Target, Kelch domain containing 1 (from Amniota): MADSQLFCVAEERSGHCAVVDGNFLYVWGGYVSIEDNEVYLPNDEIWTYDIDSGLWRMHLMEGELPASMSGSCGACINGKLYIFGGYDDKGYSNRLYFVNLRTRDGTYIWEKITNFEGQPPTPRDKLSCWVYKDRLIYFGGYGCRRHSELQDCFDVHDASWEEQIFWGWHNDVHIFDTKTQTWFQPEIKGGVPPQPRAAHTCAVLGNKGYIFGGRVLVSVFNGNVQCSL
Starting binder, an 85-residue minibinder and the first running best: MSEENKKIIEELAELFKKSSLPEVREVYDLYKKYLETKDLEEKKKILEEAYEVAKRLHKKYYGMNEEVEYVGEFVFLMKLEYASQ

Predicted starting complex, target first:
């Protein structure tokens, strides 16, 4: 039997993800600050907010749980919450999970997506996701650079550098097609790409995706950016 | 190429100099030492030390403090500058 508890107020949190499906807001992950310490919220809890009643419920989750983490990118397609990336106690993640939000018995079961084609993004957090049709369209974030990005720059096999992490802000685009279970990078047409960034926000209107804010590498004003999805 | 990166490196160093985080100020001190050093092997050791500080910052702050992100990119850019010598 699924376990849930009713609340008038959910605990404050940061670095969580939140999605809407039907009449409910769903919140997972993140951390809470306690006297200058960040503590991850439990990875086996999902919080629902019923828009009609204004009440919160906490539900325990099962299955292939993602690690407790912050900065994961959450998105909803057809009643499934997809979580990509984030930062946990082992570092940046490039793992993809989903959970079906439209349960019949209140039981939420995570599944890790491991049987996919193509190359996922490198481990990163604080990226954005546009949803268009059955596709998750990820942009940016902060984390590990791919070794292929580095080979033209310098010899990454220099003695002390073989095992080193090369961090950075990203401005690449990665698509996960949920129907074909395939990662790919689309061909980018026209224009100047947005500057590499993390912790930005985004929105979709029609077939266009919008980016606003975030942190960038240089002291340059971050205006609104849009692209066709 | 390296002109834009040099400007970015200098801007980040000024931020690190004023940081309230001891580990970030440590990166600034290593940068100063790097600039004063001529021997390439010694420069490399300084960058390796800066990388270890960046790792401690990532672990301690869980990617939450924006300065951690800037330090990570700074270390990368410094490795690029070193490799160009």
């Amino acid at each position: 039997m699924a376990d849930s508890q009713l609340f008038c107020v959910a605990e404050e949190r940061s670095g969580h993800c939140a999605v809407v499906d039907g009449n409910f807001l769903y919140v997972w992950g993140g951390y809470v600050s306690i006297e200058d310490n960040e503590v991850y919220l439990p990875n086996d809890e999902i919080w629902t907010y019923d828009i009609d009643s204004g009440l919160w419920r906490m539900h325990l989750m099962e299955g292939e749980l993602p690690a407790s983490m912050s900065g994961s990118c959450g998105a909803c397609i057809n009643g499934k919450l997809y979580i990509f990336g984030g930062y946990d106690d082992k570092g940046y993640s490039n793992r993809l999970y989903f959970v079906n939000l439209r349960t019949r018995d209140g039981t939420y079961i995570w599944e890790k997506i491991t049987n996919f084609e193509g190359q996922p993004p490198t481990p990163r957090d604080k990226l954005s996701c546009w949803v268009y049709k059955d596709r998750l369209i990820y942009f940016g974030g902060y984390g590990c650079r791919r070794h292929s990005e580095l080979q033209d720059c310098f010899d990454v096999h220099d003695a002390s550098w073989e095992e080193q992490i090369f961090w950075g802000w990203h401005n690449d685009v990665h698509i996960f097609d949920t129907k074909t279970q395939t990662w790919f990078q689309p061909e980018i047409k026209g224009g100047v790409p947005p500057q590499p960034r993390a912790a930005h926000t985004c929105a979709v209107l029609g077939n266009k995706g919008y980016i606003f804010g975030g942190r960038v590498l240089v002291s340059v004003f971050n205006g609104n950016v849009q692209c066709s999805l | 190429m390296s002109e834009e990166n040099k400007k970015i490196i200098e801007e980040l160093a000024e931020l690190f100099k004023k940081s309230s985080l001891p580990e970030v100020r440590e990166v600034y001190d290593l940068y100063k030492k790097y600039l004063e050093t001529k021997d390439l092997e010694e420069k490399k050791k300084i960058l390796e030390e800066a990388y270890e500080v960046a790792k401690r910052l990532h672990k301690k702050y869980y990617g939450m403090n924006e300065e951690v992100e800037y330090v990570g990119e700074f270390v990368f850019l410094m490795k690029l500058e070193y490799a160009s010598q």
Every structure and every change in binding described here is computed; none has been measured.

Step 1: K44A, H58D, E66I, K79S

Briefly: K44A and H58D in helix 3, with E66I and K79S in helix 4, and predicted binding?

Result: Impairs it, by a large margin in the prediction. The running best stays as it is. Before the swaps, the binder's K44 forms a salt bridge with the target's D158, H58 hydrogen-bonds to Y92 and packs against Y92 and W167, E66 lies on R215, and K79 packs on W161 and F166 while hydrogen-bonding to Q164. The variant has no reliable modelled placement, so its new contacts can't be read. One likely factor is charge: alanine at 44 leaves D158 without its positive partner. The four swaps can't be separated.

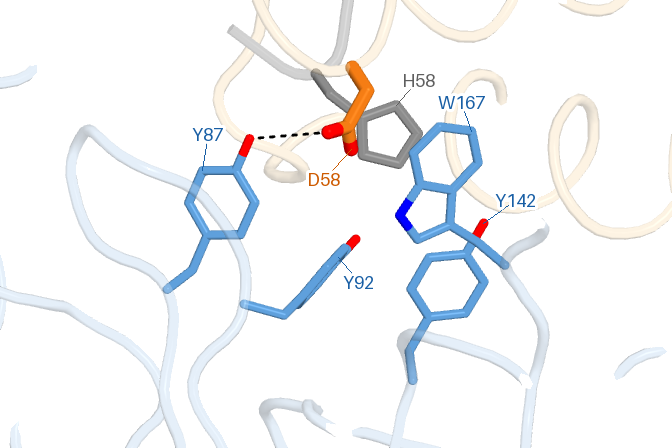
Close-up of H58D, with the old side chain gray, the new one orange and target residues Y87, Y92, Y142 and W167 blue. In every panel, a dashed line is a polar contact in that particular model; some don't hold up in repeat predictions, and the text doesn't count them.

Step 2: Y51L, H58K, E69H, K79I

Thinking about Y51L and H58K in helix 3, plus E69H and K79I in helix 4, for the binder. Worth it?

Result: Probably not; binding is predicted to fall a long way, and the running best is kept. E69 is a busy residue: it forms salt bridges with the target's K126 and R215, hydrogen-bonds to W169 and packs on Y142 and W169, despite sitting near the like-charged D125. Y51 packs on Q164, I165 and W167, and its side chain hydrogen-bonds to the backbone of I165. The model finds no dependable pose for the variant. Histidine lacks glutamate's negative charge, which probably weakens the pairing with K126 and R215, though three other swaps share the blame.

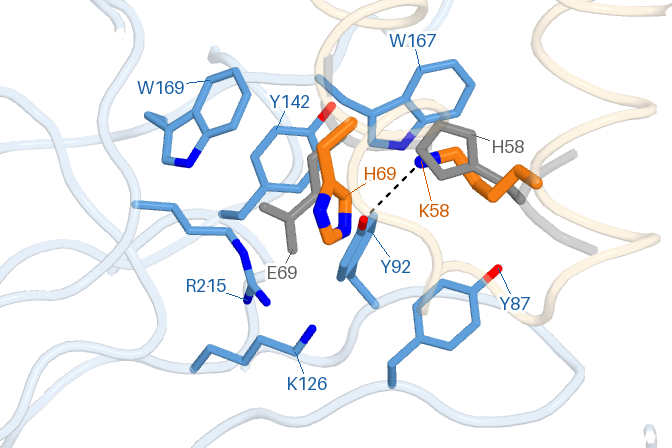
Close-up of E69H and H58K, with target residues Y87, Y92, K126, Y142, W167, W169 and R215.

Step 3: A54G, G72A, E73L, K79R

Does combining A54G in helix 3 with G72A, E73L and K79R in helix 4 help or hurt predicted binding?

Result: Hurts, and the predicted loss is large. The running best doesn't change. A54 packs on the target's W167, while G72 makes only slight contact with Y142 and W167. E73 forms a salt bridge with R145 and packs on W169 and L217. With no trustworthy pose for the variant, what replaces these contacts is unknown. Leucine can't offer R145 a negative charge, a plausible part of the loss, but the set doesn't isolate it.

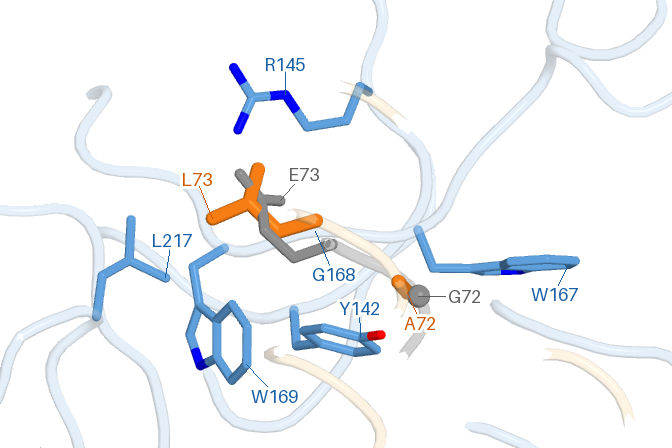
Close-up of E73L and G72A, with target residues Y142, R145, W167, G168, W169 and L217.

Step 4: Y51D, E69V

True or false: Y51D in helix 3 together with E69V in helix 4 would boost the binder's predicted affinity for the target.

Result: False; predicted affinity goes down sharply, and the running best stands. At 51, a tyrosine that packs on the target's Q164, I165 and W167 becomes a small, charged aspartate. At 69, the glutamate that pairs with K126 and R215 becomes an uncharged valine. Again the variant's placement is too uncertain to read. Both changes plausibly cost something, since one loses an aromatic ring and the other a charge, but their shares can't be told apart.

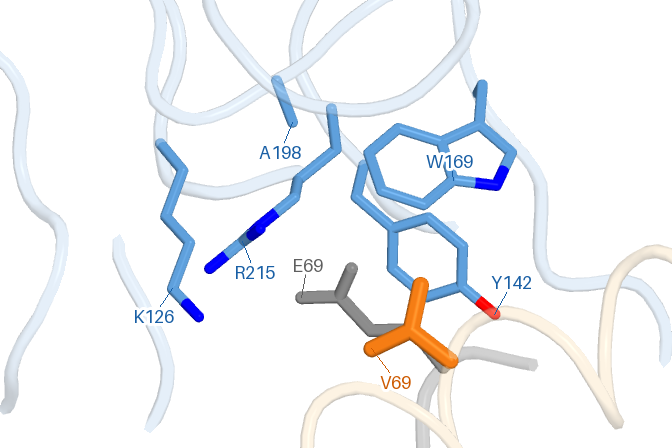
Close-up of E69V, with target residues K126, Y142, W169, A198 and R215.

Step 5: E4S, E48D, Y51A, E66D

Is it true, as my colleague thinks, that the variant with E4S in helix 1, E48D and Y51A in helix 3, and E66D in helix 4 binds the target more poorly than the running best? I would value your opinion.

Result: Yes, the prediction sides with your colleague: binding is worse, and the running best is retained. E4 has no steady contact with the target, and E48 only grazes S160, W161 and Q164. E66 packs on R215, and Y51 packs on Q164, I165 and W167. The variant's pose isn't dependable. Alanine removes the whole aromatic side chain at 51, which may matter most here, but that is an inference from a joint result.

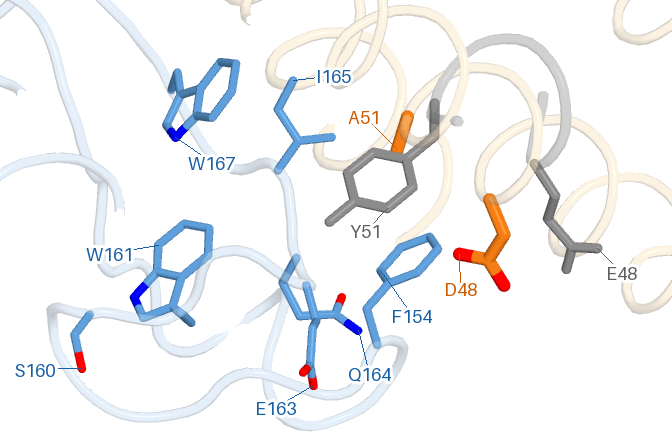
Close-up of Y51A and E48D, with target residues F154, S160, W161, E163, Q164, I165 and W167.

Step 6: E11T, E48L

Is it correct to say that the variant with E11T in helix 1 and E48L in helix 3 outperforms the running best in predicted binding?

Result: Incorrect; it is predicted to underperform, so neither swap is carried forward. This time the new contacts can be read. L48 packs on the target's W161 and Q164, which E48 only grazed, while T11 loses E11's slight touch on S219. Elsewhere, K79 gains packing on F154 but loses its hydrogen bond to Q164, A54 no longer packs on W167, and L80 leaves F154. The local gain at 48 seems to be outweighed by losses around it.

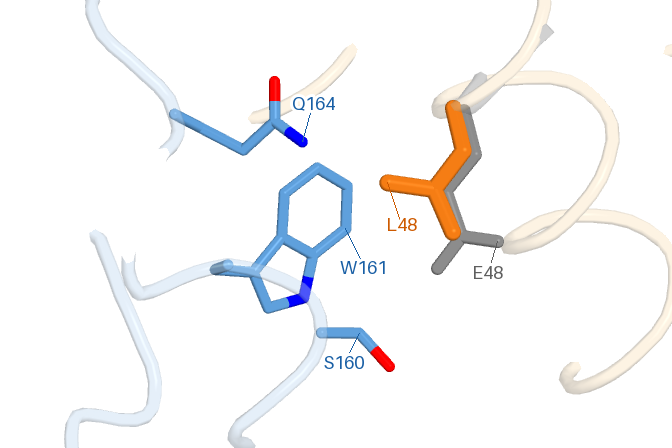
Close-up of E48L, with target residues S160, W161 and Q164.

Step 7: K55A, E73L

Briefly: K55A in helix 3 with E73L in helix 4, and predicted binding?

Result: Impairs it, with a large predicted drop. The running best remains in place. K55 packs on the target's W167, and alanine keeps little of that long side chain. E73 reaches R145 through a salt bridge and also packs on W169 and L217. The variant can't be placed with confidence. Losing the charge opposite R145 again offers a plausible reason, but K55A changes at the same time.

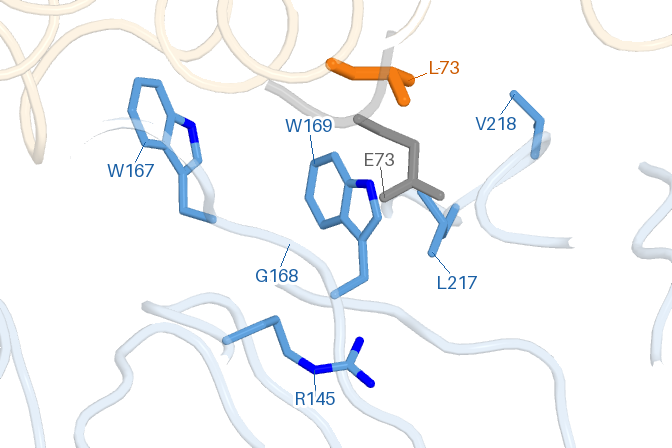
Close-up of E73L, with target residues R145, W167, G168, W169, L217 and V218.

Step 8: A54R, Y62S

Thinking about A54R in helix 3 and Y62S in the loop after it for the binder. Worth it?

Result: Probably not; binding is predicted to fall steeply, and the running best holds. A54 is a small residue packed on the target's W167, and Y62 packs on Y40 and Y87. No reliable pose emerges for the variant. Arginine is far bulkier than alanine and may not fit where A54 sits, while serine gives up the aromatic ring at 62. Which swap costs more is unknown.

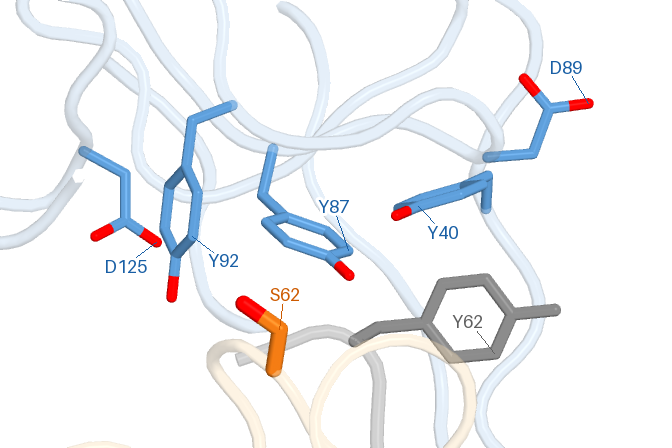
Close-up of Y62S, the variant laid onto the earlier design's pose, with target residues Y40, Y87, D89, Y92 and D125.

Step 9: L12W, H58I, M64Q, F76D

Does the set of L12W in helix 1, H58I in helix 3, M64Q in the loop and F76D in helix 4 help or hurt predicted binding?

Result: Hurts, by a wide predicted margin; the running best is unchanged. L12 has no steady target contact, but M64 packs on the target's Y31, H58 engages Y87, Y92 and W167, and F76 packs on R145, L150, F154 and F166. The variant's pose is unresolved. Aspartate puts a charge where a phenylalanine met mostly hydrophobic residues, a likely penalty, though not one this set isolates.

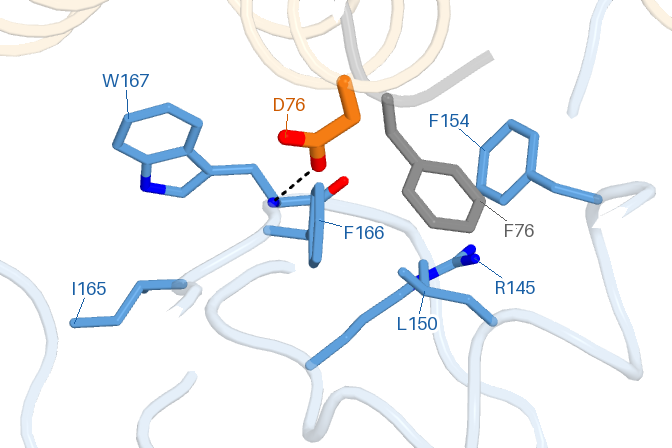
Close-up of F76D, with target residues R145, L150, F154, I165, F166 and W167.

Step 10: E11Y, K44M

True or false: E11Y in helix 1 plus K44M in helix 3 would boost the binder's predicted affinity for the target.

Result: False; predicted affinity goes down, and the running best is kept. M44 packs on the target's W161 but gives up K44's salt bridge with D158, since methionine carries no charge. Y11 has no steady contact, where E11 had a slight one with S219. Y62 gains packing on Y142, yet A54 loses W167, A83 loses F154, and the backbone hydrogen bond from H58 to Y87 disappears. The lost charge pair is one probable contributor.

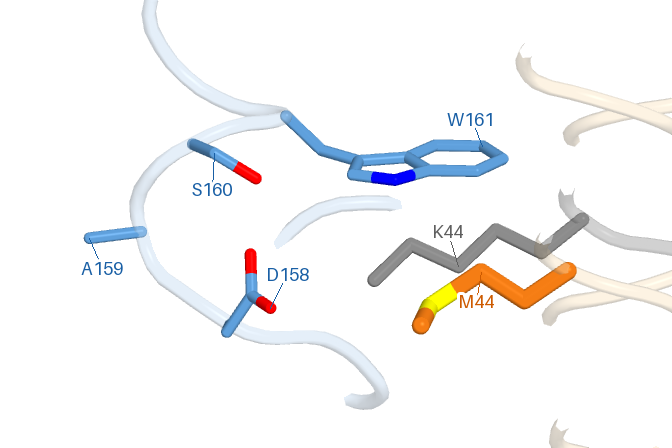
Close-up of K44M, with target residues D158, A159, S160 and W161.

Step 11: E11A, L12I, Y51E, L80M

Is it true, as my colleague thinks, that the variant with E11A and L12I in helix 1, Y51E in helix 3 and L80M in helix 4 binds the target more poorly than the running best? I would value your opinion.

Result: Yes, your colleague is right as far as the prediction goes, and the gap is large. The running best stays. L80 packs on the target's C153 and F154, and Y51 on Q164, I165 and W167; E11 and L12 contribute little or nothing. The variant has no pose worth reading. Glutamate swaps an aromatic ring for a charge beside I165 and W167, which probably suits them less, but the evidence is shared among four swaps.

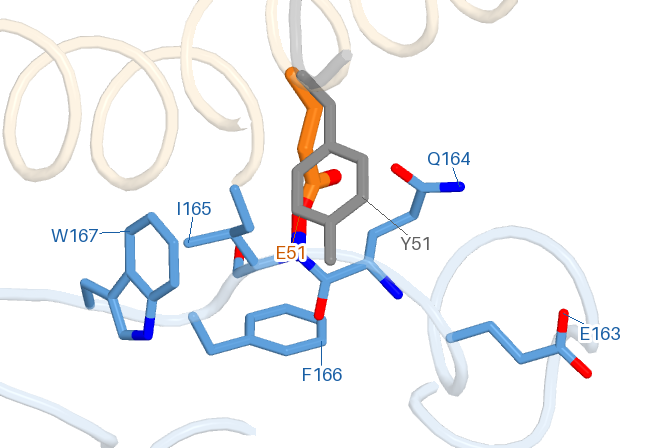
Close-up of Y51E, with target residues E163, Q164, I165, F166 and W167.

Step 12: E48F, H58L, G63D, G72W

Is it correct to say that the variant with E48F and H58L in helix 3, G63D in the loop and G72W in helix 4 outperforms the running best in predicted binding?

Result: Incorrect; it is predicted to fall far short, and the running best carries on. G63 makes a backbone hydrogen bond to the target's K126, H58 hydrogen-bonds to Y92, and G72 lightly touches Y142 and W167. The variant's position on the target remains unclear. Leucine can't replace the polar contact histidine makes with Y92, one possible cause among several.

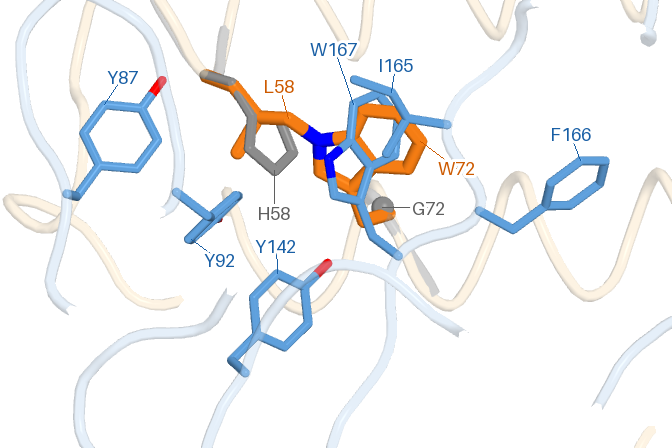
Close-up of H58L and G72W, the variant laid onto the earlier design's pose, with target residues Y87, Y92, Y142, I165, F166 and W167.

Step 13: E11R, K44A, E69W, K79R

Briefly: E11R in helix 1, K44A in helix 3, and E69W and K79R in helix 4, and predicted binding?

Result: Impairs it, and heavily, according to the prediction. The running best is untouched. E69's salt bridges with the target's K126 and R215 need a negative charge, which tryptophan lacks despite its size and aromatic ring. K44A also removes the partner of D158, while K79R keeps its positive charge. No confident placement shows what the new side chains do, so the loss of charge pairs remains an inference.

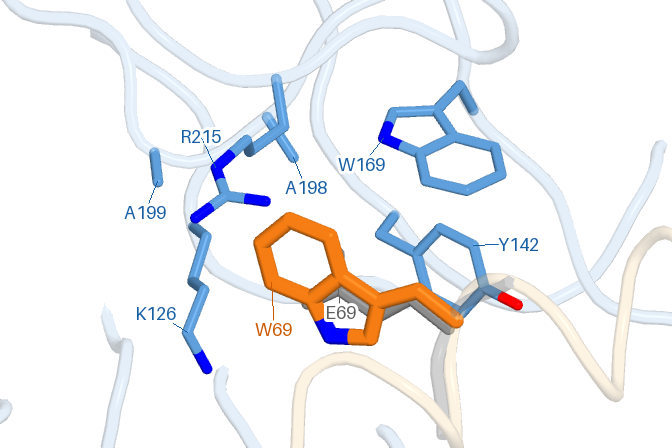
Close-up of E69W, with target residues K126, Y142, W169, A198, A199 and R215.

Step 14: E66D, G72Y

Thinking about E66D and G72Y, both in helix 4, for the binder. Worth it?

Result: Probably not; a large fall in binding is predicted, and the running best is still the one to beat. E66 packs on the target's R215, and aspartate keeps the charge on a shorter side chain. G72 sits lightly against Y142 and W167, and tyrosine adds much more bulk there. That bulk may be hard to accommodate, but the variant's uncertain pose can't confirm it.

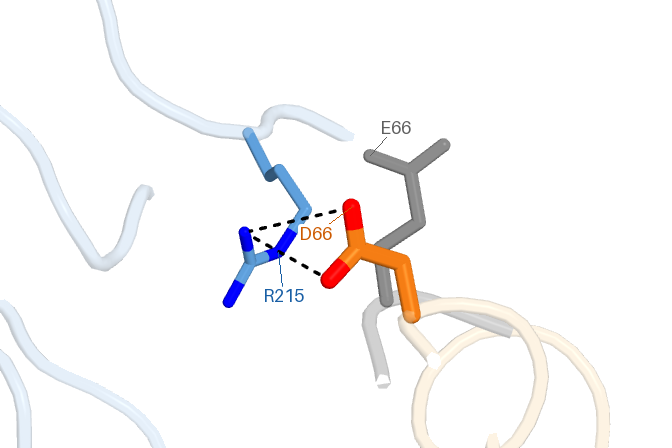
Close-up of E66D, with target residue R215.

Step 15: E73Q, K79M

Does pairing E73Q with K79M, both in helix 4, help or hurt predicted binding?

Result: Helps; binding is predicted to improve, and both swaps are carried into the new running best. Q73 loses the salt bridge with the target's R145, but its side chain hydrogen-bonds to the backbone of W169 and it still packs on W169 and L217. M79 leaves W161 and Q164 and packs on L150, F154 and F166, where an uncharged, flexible side chain plausibly suits hydrophobic neighbors.

The whole pose shifts too. K44 now hydrogen-bonds to the backbone of C153 and packs on F154, as L47 also does. In exchange, Y51 leaves Q164, H58 loses its hydrogen bond to Y92, and E69 loses its backbone hydrogen bond to Y142. The gain belongs to the pair, not to either swap alone.

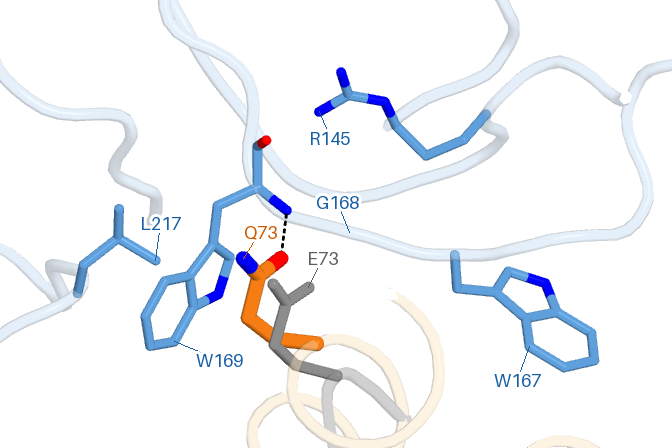
Close-up of E73Q, with target residues R145, W167, G168, W169 and L217.

Step 16: L12I, F16L, Y51Q, L77N

True or false: L12I and F16L in helix 1, Y51Q in helix 3 and L77N in helix 4 would together boost the binder's predicted affinity for the target.

Result: True, predicted affinity goes up, and all four swaps join the running best. In the shifted pose, Y51 packs on the target's V156, I165, F166 and W167. Q51 gives up that packing but keeps the side-chain hydrogen bond to the backbone of I165, as a neutral polar residue can. I12 gains packing on L217, and F76 gains F166. Positions 16 and 77 have no steady target contact before or after. These contacts don't fully explain the gain, and no single swap can claim it.

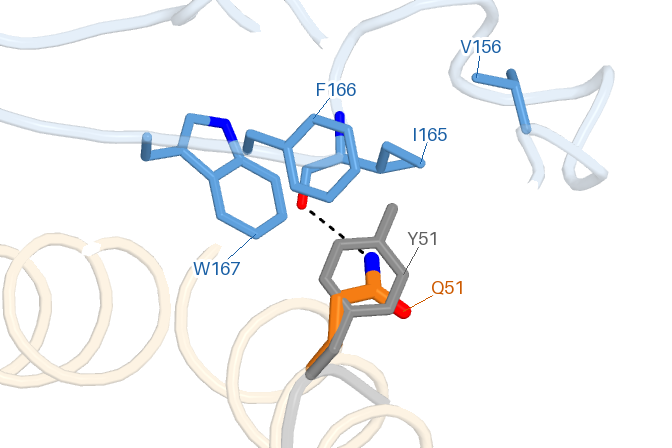
Close-up of Y51Q, with target residues V156, I165, F166 and W167.

What comes out on top?

The overall best is the step 16 design, which combines E73Q and K79M with L12I, F16L, Y51Q and L77N. It is predicted to bind far better than the starting design.

Final binder: MSEENKKIIEEIAELLKKSSLPEVREVYDLYKKYLETKDLEEKKKILEEAQEVAKRLHKKYYGMNEEVEYVGQFVFNMMLEYASQ

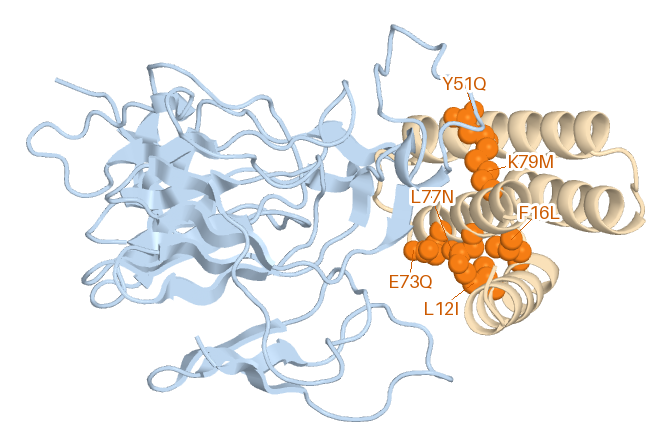
The whole final complex, with the target pale blue, the binder pale orange and the side chains that differ from the start shown as orange spheres.

What does this target want from a binder?

The predictions favor a negative charge at 69, facing the target's K126 and R215: histidine, valine and tryptophan all appear in heavily losing sets. E66 also pairs with R215 in the final model, and neither isoleucine nor aspartate appears there in a winning set. On the other side, K44 and K55 are worth keeping. In the final model K55 forms the salt bridge with D158, while K44 reaches C153 and F154.

Around L150, F154 and F166, the predictions favor uncharged, hydrophobic side chains, with F76 and M79 filling that role. Hydrophobicity alone may not be enough, since isoleucine at 79 sits in a losing set. H58, beside Y87, Y92, Y142 and W167, is best left as histidine; aspartate, lysine, isoleucine and leucine all arrive in losing company. Y62 and M64 cover the nearby tyrosines and are also sensible to keep.

At 51 and 73, glutamine is the swap that appears in improved designs, and in both places its side chain hydrogen-bonds to the target's backbone. Leucine, alanine, aspartate and glutamate at 51, and leucine at 73, appear only in losing sets. Small residues look safest at 54 and 72. Most of these lessons come from swaps made together, so they are guides for the next design, not proven rules.